The binder covers a patch of a Bacteroidota acyl-CoA-binding protein where a loop with exposed hydrophobic side chains runs into a helix. It is an antibody Fv, with each chain numbered sequentially rather than by an antibody scheme. All structures and binding effects here are model predictions, and none is an experimental measurement.

Target sequence: MTIEEQFEIAKQKILTLEEKPGNETMLELYRFNKQAIVGDLNIDPPKMFDFVAAAKYNAWKSVTGMSREEAMSKYINLVETLTENKRKMY

Starting binder: VH: QVQLVQSGSELKKPGASVKVSCKASGYTLTSHPINWVRQAPGQGLEWMGWIYAGIGLTTYAQGFTGRFVFSLDTSVSTAYLQISSLKAEDTAVYYCARALLERLSGKEPVFGMDVWGQGTTVTVSS VL: DIQMTQSPSTLSASVGDRVTITCRASQSISSYLAWYQQKPGKAPKLLIYKASTLQSGVPSRFSGSGSGTEFTLTISSLQPDDFATYYCQQLYNIYGTFGQGTKLEIK

Initially, heavy-chain Trp50, Tyr52, Ile55 and Leu57 surround target Phe51, while heavy-chain Thr58 and Thr59 hydrogen-bond to target Asn58. CDR-H3 touches target Met48 and Phe49, and CDR-L3 follows the target loop from Pro45 to Met48. The starting design is the first running best.

## Leucine in CDR-L3

What happens on changing light-chain isoleucine 94 to leucine? The candidate scores below the running best. Ile94 packs against target Pro46, Ala54 and Tyr57 and shares a backbone hydrogen bond with Pro46. With leucine, the model cannot place the binder reliably. The two are isomers, so shape probably matters more than hydrophobicity here.

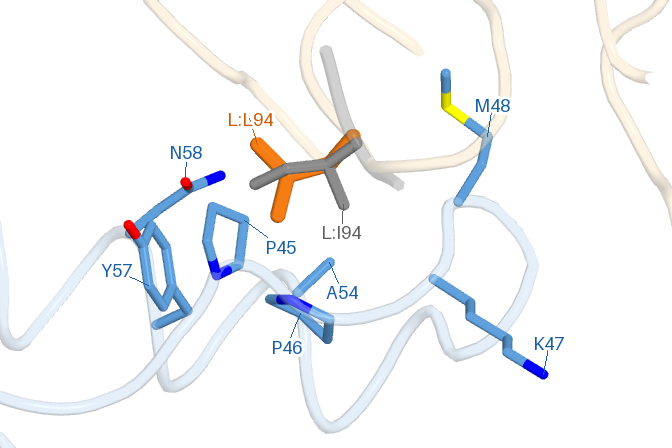
Light-chain isoleucine 94 to leucine near target Pro46, Ala54 and Tyr57, with the old side chain gray, the new orange and the target blue. Each close-up shows one of several predicted models, with close polar atoms joined by dashes; the text goes by what most predictions agree on, which may be fewer bonds.

## Three loops together

What if light-chain isoleucine 94 to leucine comes with heavy-chain histidine 32 to asparagine and glycine 56 to phenylalanine? This combination is less likely to bind, by the model. Neither original heavy-chain residue touches the target consistently, and the new pose is uncertain. Leu94 is unfavorable alone, so little can be inferred about its companions.

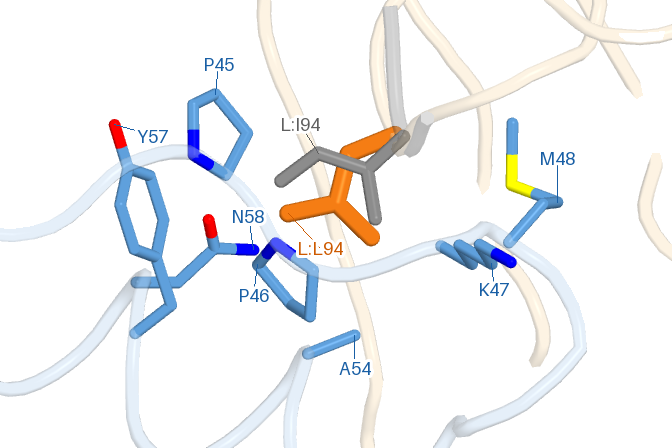
Light-chain isoleucine 94 to leucine beside target Pro46, Ala54 and Tyr57.

## Glutamine in CDR-L3

How does light-chain isoleucine 94 to glutamine fare? It is computed to be unfavorable, and no dependable pose emerges. Like leucine, glutamine lacks isoleucine's branch at the beta carbon, which may help hold the backbone against target Pro46.

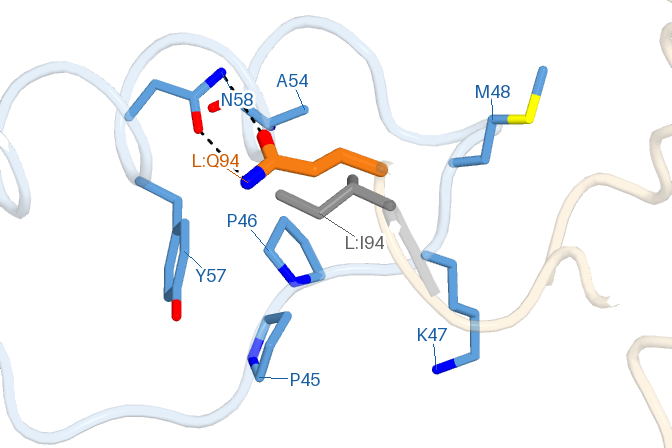
Light-chain isoleucine 94 to glutamine near target Pro46 and Tyr57.

## Heavy-chain 56 and 108

What comes of pairing heavy-chain glycine 56 to phenylalanine with glutamate 108 to valine? The pair scores below the running best, still the starting design. Neither original residue has a steady target contact, and the candidate's placement is too uncertain to explain the result.

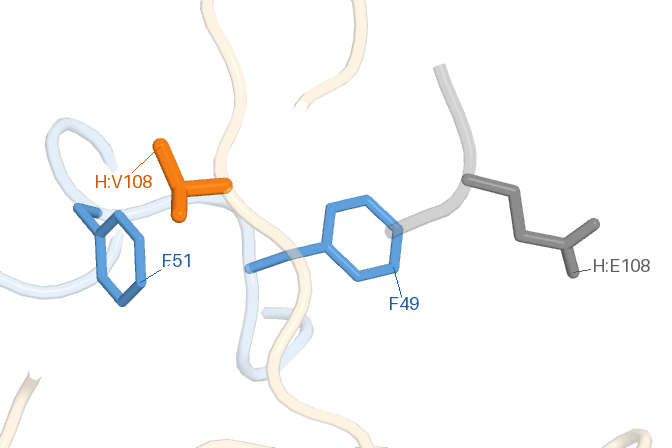
Heavy-chain glutamate 108 to valine, laid onto the earlier pose near target Phe49 and Phe51.

## Heavy-chain 52, 56 and 108

And if heavy-chain tyrosine 52 to lysine joins glycine 56 to phenylalanine and glutamate 108 to valine? The candidate scores above the starting design and becomes the running best.

Lys52 packs on target Phe51 as tyrosine did. Phe56 now lies against target Leu27, Arg31, Ala55, Asn58 and Ala59, and its backbone hydrogen-bonds to Asn58. Val108 forms a backbone hydrogen bond with target Phe49. Heavy-chain Ile55 moves from target Phe51 to Glu24 and Leu27, and heavy-chain Trp50 gains target Ala54.

Only Lys52 separates this candidate from the previous one, so it makes the difference in this combination. Its flexible chain may let CDR-H2 settle where the new ring can span the target's helices.

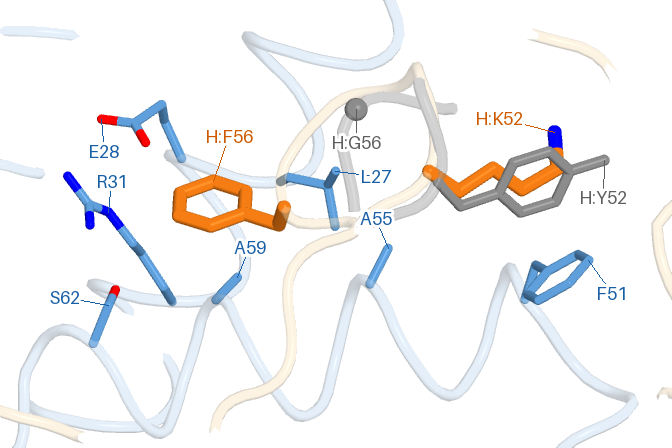
Heavy-chain glycine 56 to phenylalanine and tyrosine 52 to lysine near target Leu27, Arg31, Phe51 and Ala55, with the old binder laid onto the new pose.

## Alanine in CDR-H2

What does heavy-chain isoleucine 55 to alanine do? It is computed to be favorable and is carried forward. Alanine keeps the contact with target Glu24 but gives up Leu27, while neighboring heavy-chain Phe56 gains target Glu28. The smaller side chain plausibly leaves the ring more room.

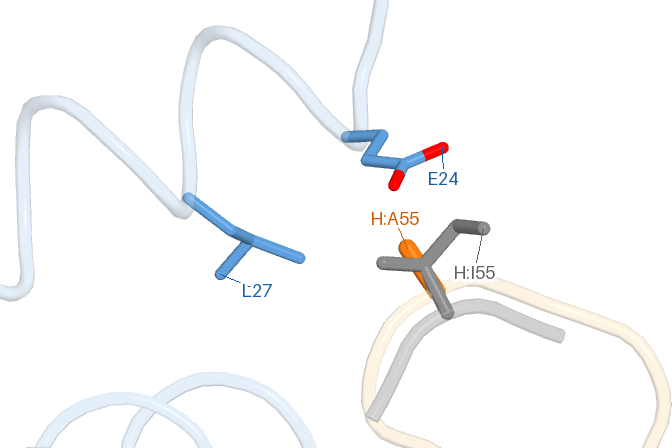
Heavy-chain isoleucine 55 to alanine beside target Glu24 and Leu27.

## Heavy-chain 32, 52 and 55

How do heavy-chain histidine 32 to asparagine, lysine 52 to phenylalanine and alanine 55 to isoleucine fare together? They score far below the running best. Lys52 and Ala55 rest on target Phe51 and Glu24, respectively, whereas the candidate has no reliable pose. Restoring a ring at 52 and bulk at 55 may crowd the loop, though Asn32 could also contribute.

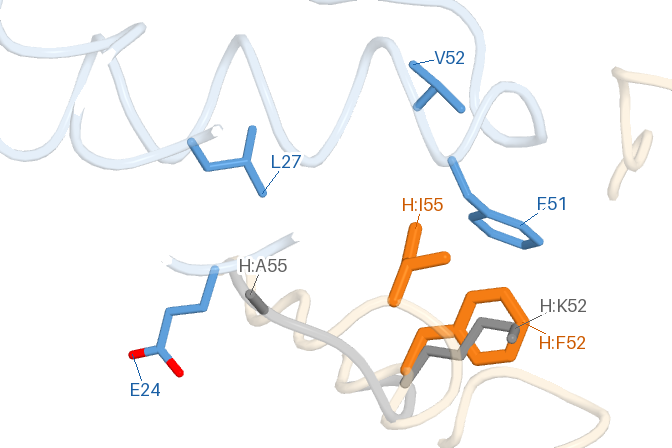
Heavy-chain alanine 55 to isoleucine and lysine 52 to phenylalanine, laid onto the earlier pose near target Glu24, Leu27 and Phe51.

## Light-chain 32 and 96

What follows from light-chain tyrosine 32 to glycine with glycine 96 to alanine? The candidate scores about level with the running best and is not kept. Tyr32's packing on target Phe49 disappears, and position 96 only grazes target Met48 either way. That tyrosine contact seems dispensable.

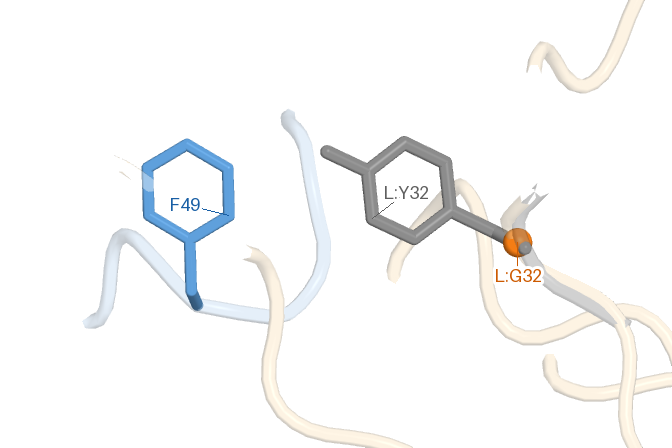
Light-chain tyrosine 32 to glycine near target Phe49.

## Valine in CDR-H2

What about heavy-chain leucine 57 to valine? By the model, this candidate is much less likely to bind. Valine still packs on target Phe51 and Ala55, but heavy-chain Phe56 loses target Glu28. The contacts hardly explain so large a drop, though leucine's extra reach may give a closer fit.

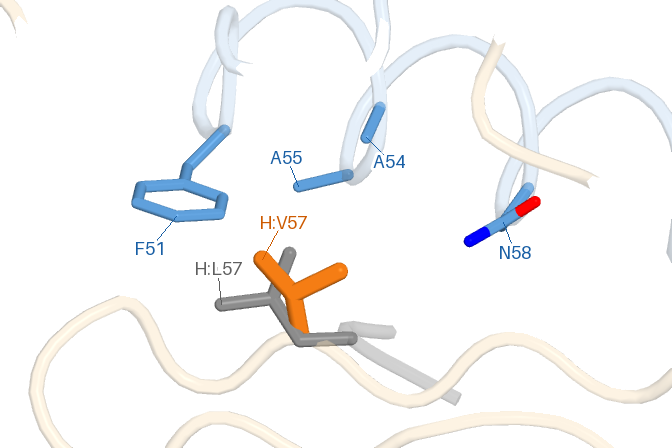
Heavy-chain leucine 57 to valine beside target Phe51, Ala54 and Ala55.

## Heavy-chain 57 and 110

How does heavy-chain leucine 57 to phenylalanine do alongside valine 110 to glycine? The pair is computed to be strongly unfavorable. Phe57 retains target Phe51 and Ala55, Gly110 nearly loses valine's contact with target Met48, and heavy-chain Pro109 gains target Phe51. An ill-fitting ring or a loosened CDR-H3 could be responsible.

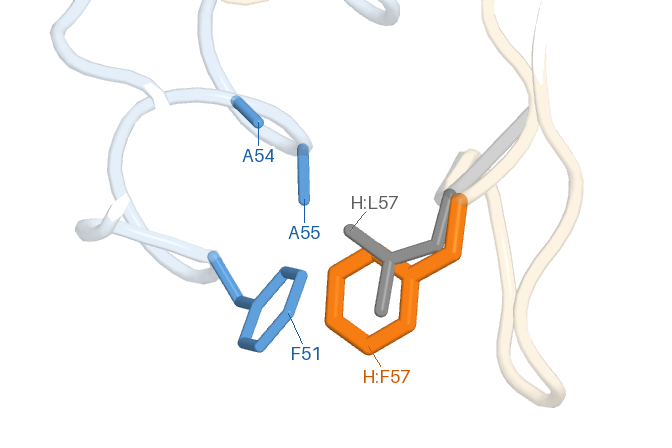
Heavy-chain leucine 57 to phenylalanine against target Phe51, Ala54 and Ala55.

## Light-chain 92 and 94

What is the effect of light-chain tyrosine 92 to aspartate with isoleucine 94 to threonine? Predicted binding is roughly unchanged, and the running best stands. Asp92 keeps the packing on target Lys47 and the backbone bond to Met48, adding a salt bridge to Lys47. Thr94 keeps the backbone bond to target Pro46 but stops packing on Pro46 and Tyr57. Gain and loss may cancel, and threonine's beta branch may preserve the loop's shape.

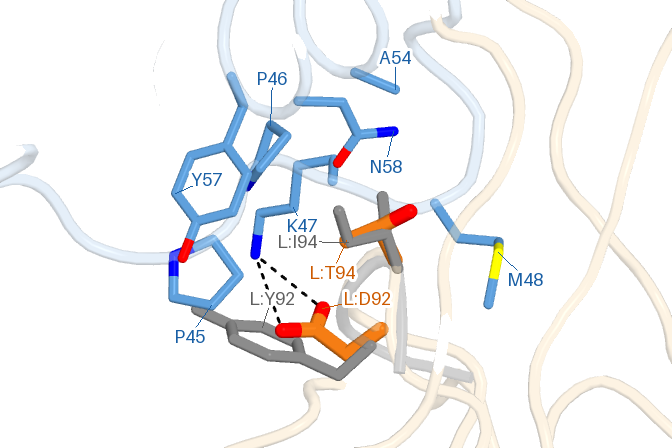
Light-chain isoleucine 94 to threonine and tyrosine 92 to aspartate along target Pro46, Lys47, Met48 and Tyr57.

## Heavy-chain 101 and 109

Where do heavy-chain leucine 101 to tyrosine and proline 109 to alanine lead? This candidate is more likely to bind, by the model, and becomes the running best.

Leu101 has no steady contact, whereas Tyr101 packs on target Phe49 and Phe51. Ala109 gives up proline's contact with Phe49, but heavy-chain Pro33, Ala99 and Val108 close around that ring. Heavy-chain Val110 leaves target Met48, and light-chain Tyr32 leaves Phe49. Better burial of the target's aromatic rings may explain the gain, which belongs to the substitutions jointly.

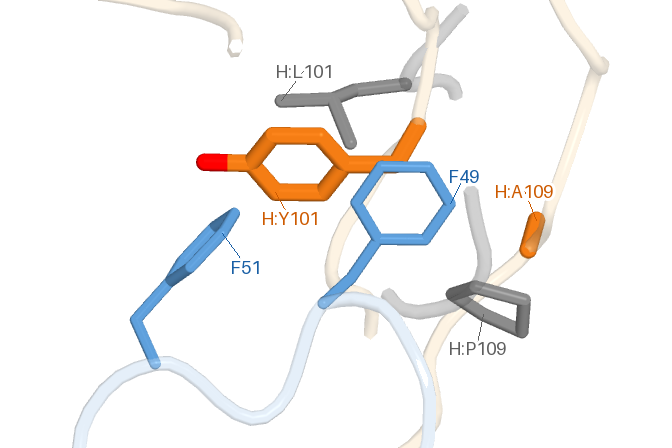
Heavy-chain leucine 101 to tyrosine and proline 109 to alanine near target Phe49 and Phe51.

## Lysine in CDR-H2

What happens with heavy-chain leucine 57 to lysine? It scores far below the running best. Leucine's packing on target Phe51 and Ala55 gives way to an uncertain pose. Burying a charge against these nonpolar side chains is probably costly.

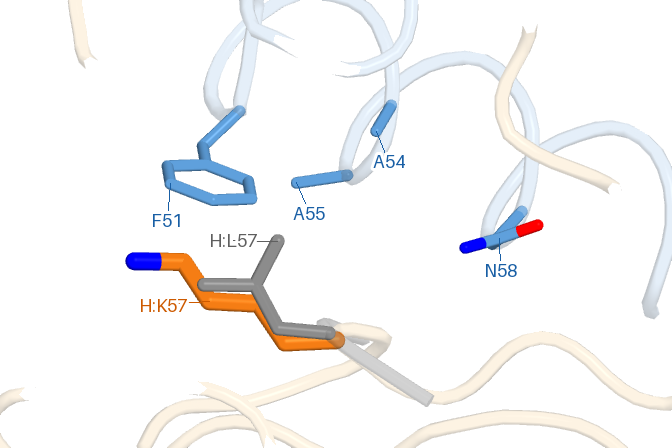
Heavy-chain leucine 57 to lysine near target Phe51 and Ala55.

## Heavy-chain 57 and 101

How do heavy-chain leucine 57 to threonine and tyrosine 101 to glutamine compare? Together they are computed to be highly unfavorable. Thr57 merely brushes target Ala55 and Asn58, and Gln101 makes no lasting contact. Heavy-chain Pro33, Ala99 and Val108 release target Phe49, although Val110 regains target Met48. Both polar replacements withdraw packing from Phe51, so either may contribute.

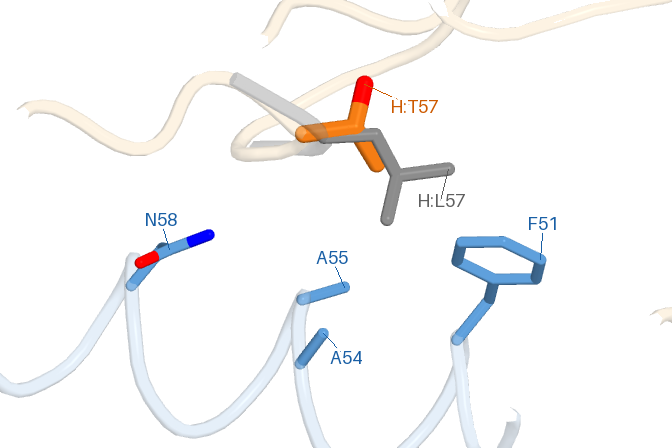
Heavy-chain leucine 57 to threonine beside target Phe51, Ala55 and Asn58.

## Heavy-chain 101 and light-chain 93

What results from heavy-chain tyrosine 101 to isoleucine with light-chain asparagine 93 to serine? The candidate scores below the running best. Ile101 holds neither target ring, and heavy-chain Pro33, Ala99 and Val108 again lose Phe49. Ser93 only skims target Pro45, Pro46 and Lys47, where asparagine packs on Pro45. Heavy-chain Lys107 gains a salt bridge to target Asp50 and Val108 reaches Phe51, apparently without compensating.

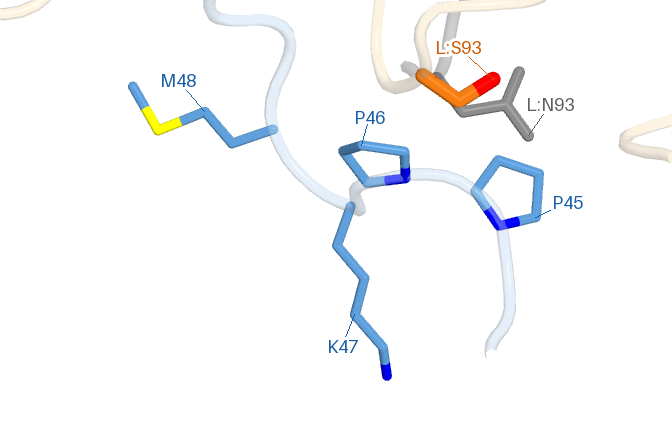
Light-chain asparagine 93 to serine along target Pro45, Pro46 and Lys47.

## Heavy-chain 101 and light-chain 92 and 93

What if heavy-chain tyrosine 101 to arginine accompanies light-chain tyrosine 92 to isoleucine and asparagine 93 to arginine? The model finds binding far less likely and offers no trustworthy pose. The replaced residues contact target Phe49, Phe51, Pro45, Lys47 and Met48, so both CDR3 loops are disturbed and no single cause can be identified.

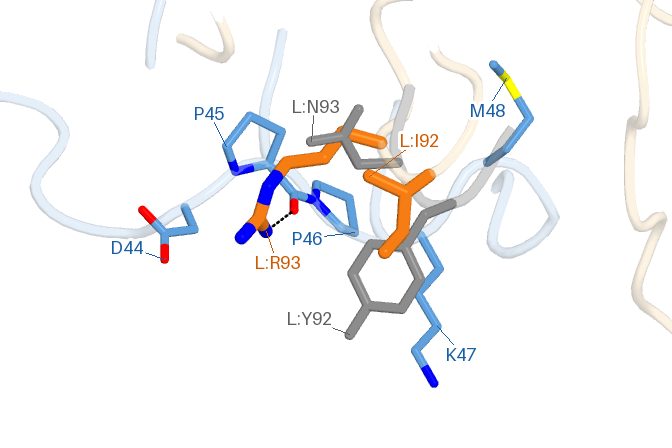
Light-chain asparagine 93 to arginine and tyrosine 92 to isoleucine near target Pro45, Lys47 and Met48.

## What the target wants

The overall best carries heavy-chain Lys52, Ala55, Phe56, Tyr101, Val108 and Ala109 with the original light chain. It scores far above the start, and its predicted interface is confident.

Final binder: VH: QVQLVQSGSELKKPGASVKVSCKASGYTLTSHPINWVRQAPGQGLEWMGWIKAGAFLTTYAQGFTGRFVFSLDTSVSTAYLQISSLKAEDTAVYYCARALYERLSGKVAVFGMDVWGQGTTVTVSS VL: DIQMTQSPSTLSASVGDRVTITCRASQSISSYLAWYQQKPGKAPKLLIYKASTLQSGVPSRFSGSGSGTEFTLTISSLQPDDFATYYCQQLYNIYGTFGQGTKLEIK

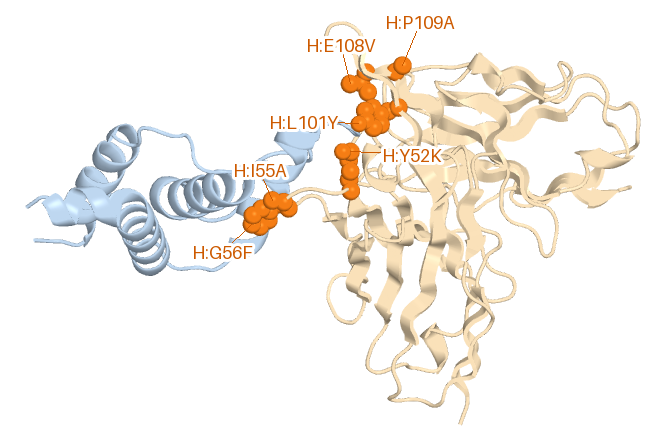
The final complex, with the target pale blue, the binder pale orange and side chains that differ from the start as orange spheres.

The predictions favor enclosing target Phe49 and Phe51. On the heavy chain, that means an aromatic tyrosine at 101, supported by Pro33, Ala99 and Val108, and leucine at 57 beside Trp50. They also favor a ring at heavy-chain 56 across target Leu27, Glu28, Arg31 and Ala55, accompanied by flexible lysine at 52 and small alanine at 55. Heavy-chain Thr58 and Thr59 retain their hydrogen bonds to target Asn58.

On the light chain, the predictions favor preserving the backbone bonds from positions 92 and 94 to target Met48 and Pro46, apparently best with a beta-branched residue at 94.

The substitutions to avoid, by the model, are leucine or glutamine at light-chain 94 and shorter or charged residues at heavy-chain 57. Every combination that replaces heavy-chain Leu57 or Tyr101 also scores lower, as does the Phe56 and Val108 pair while Tyr52 remains.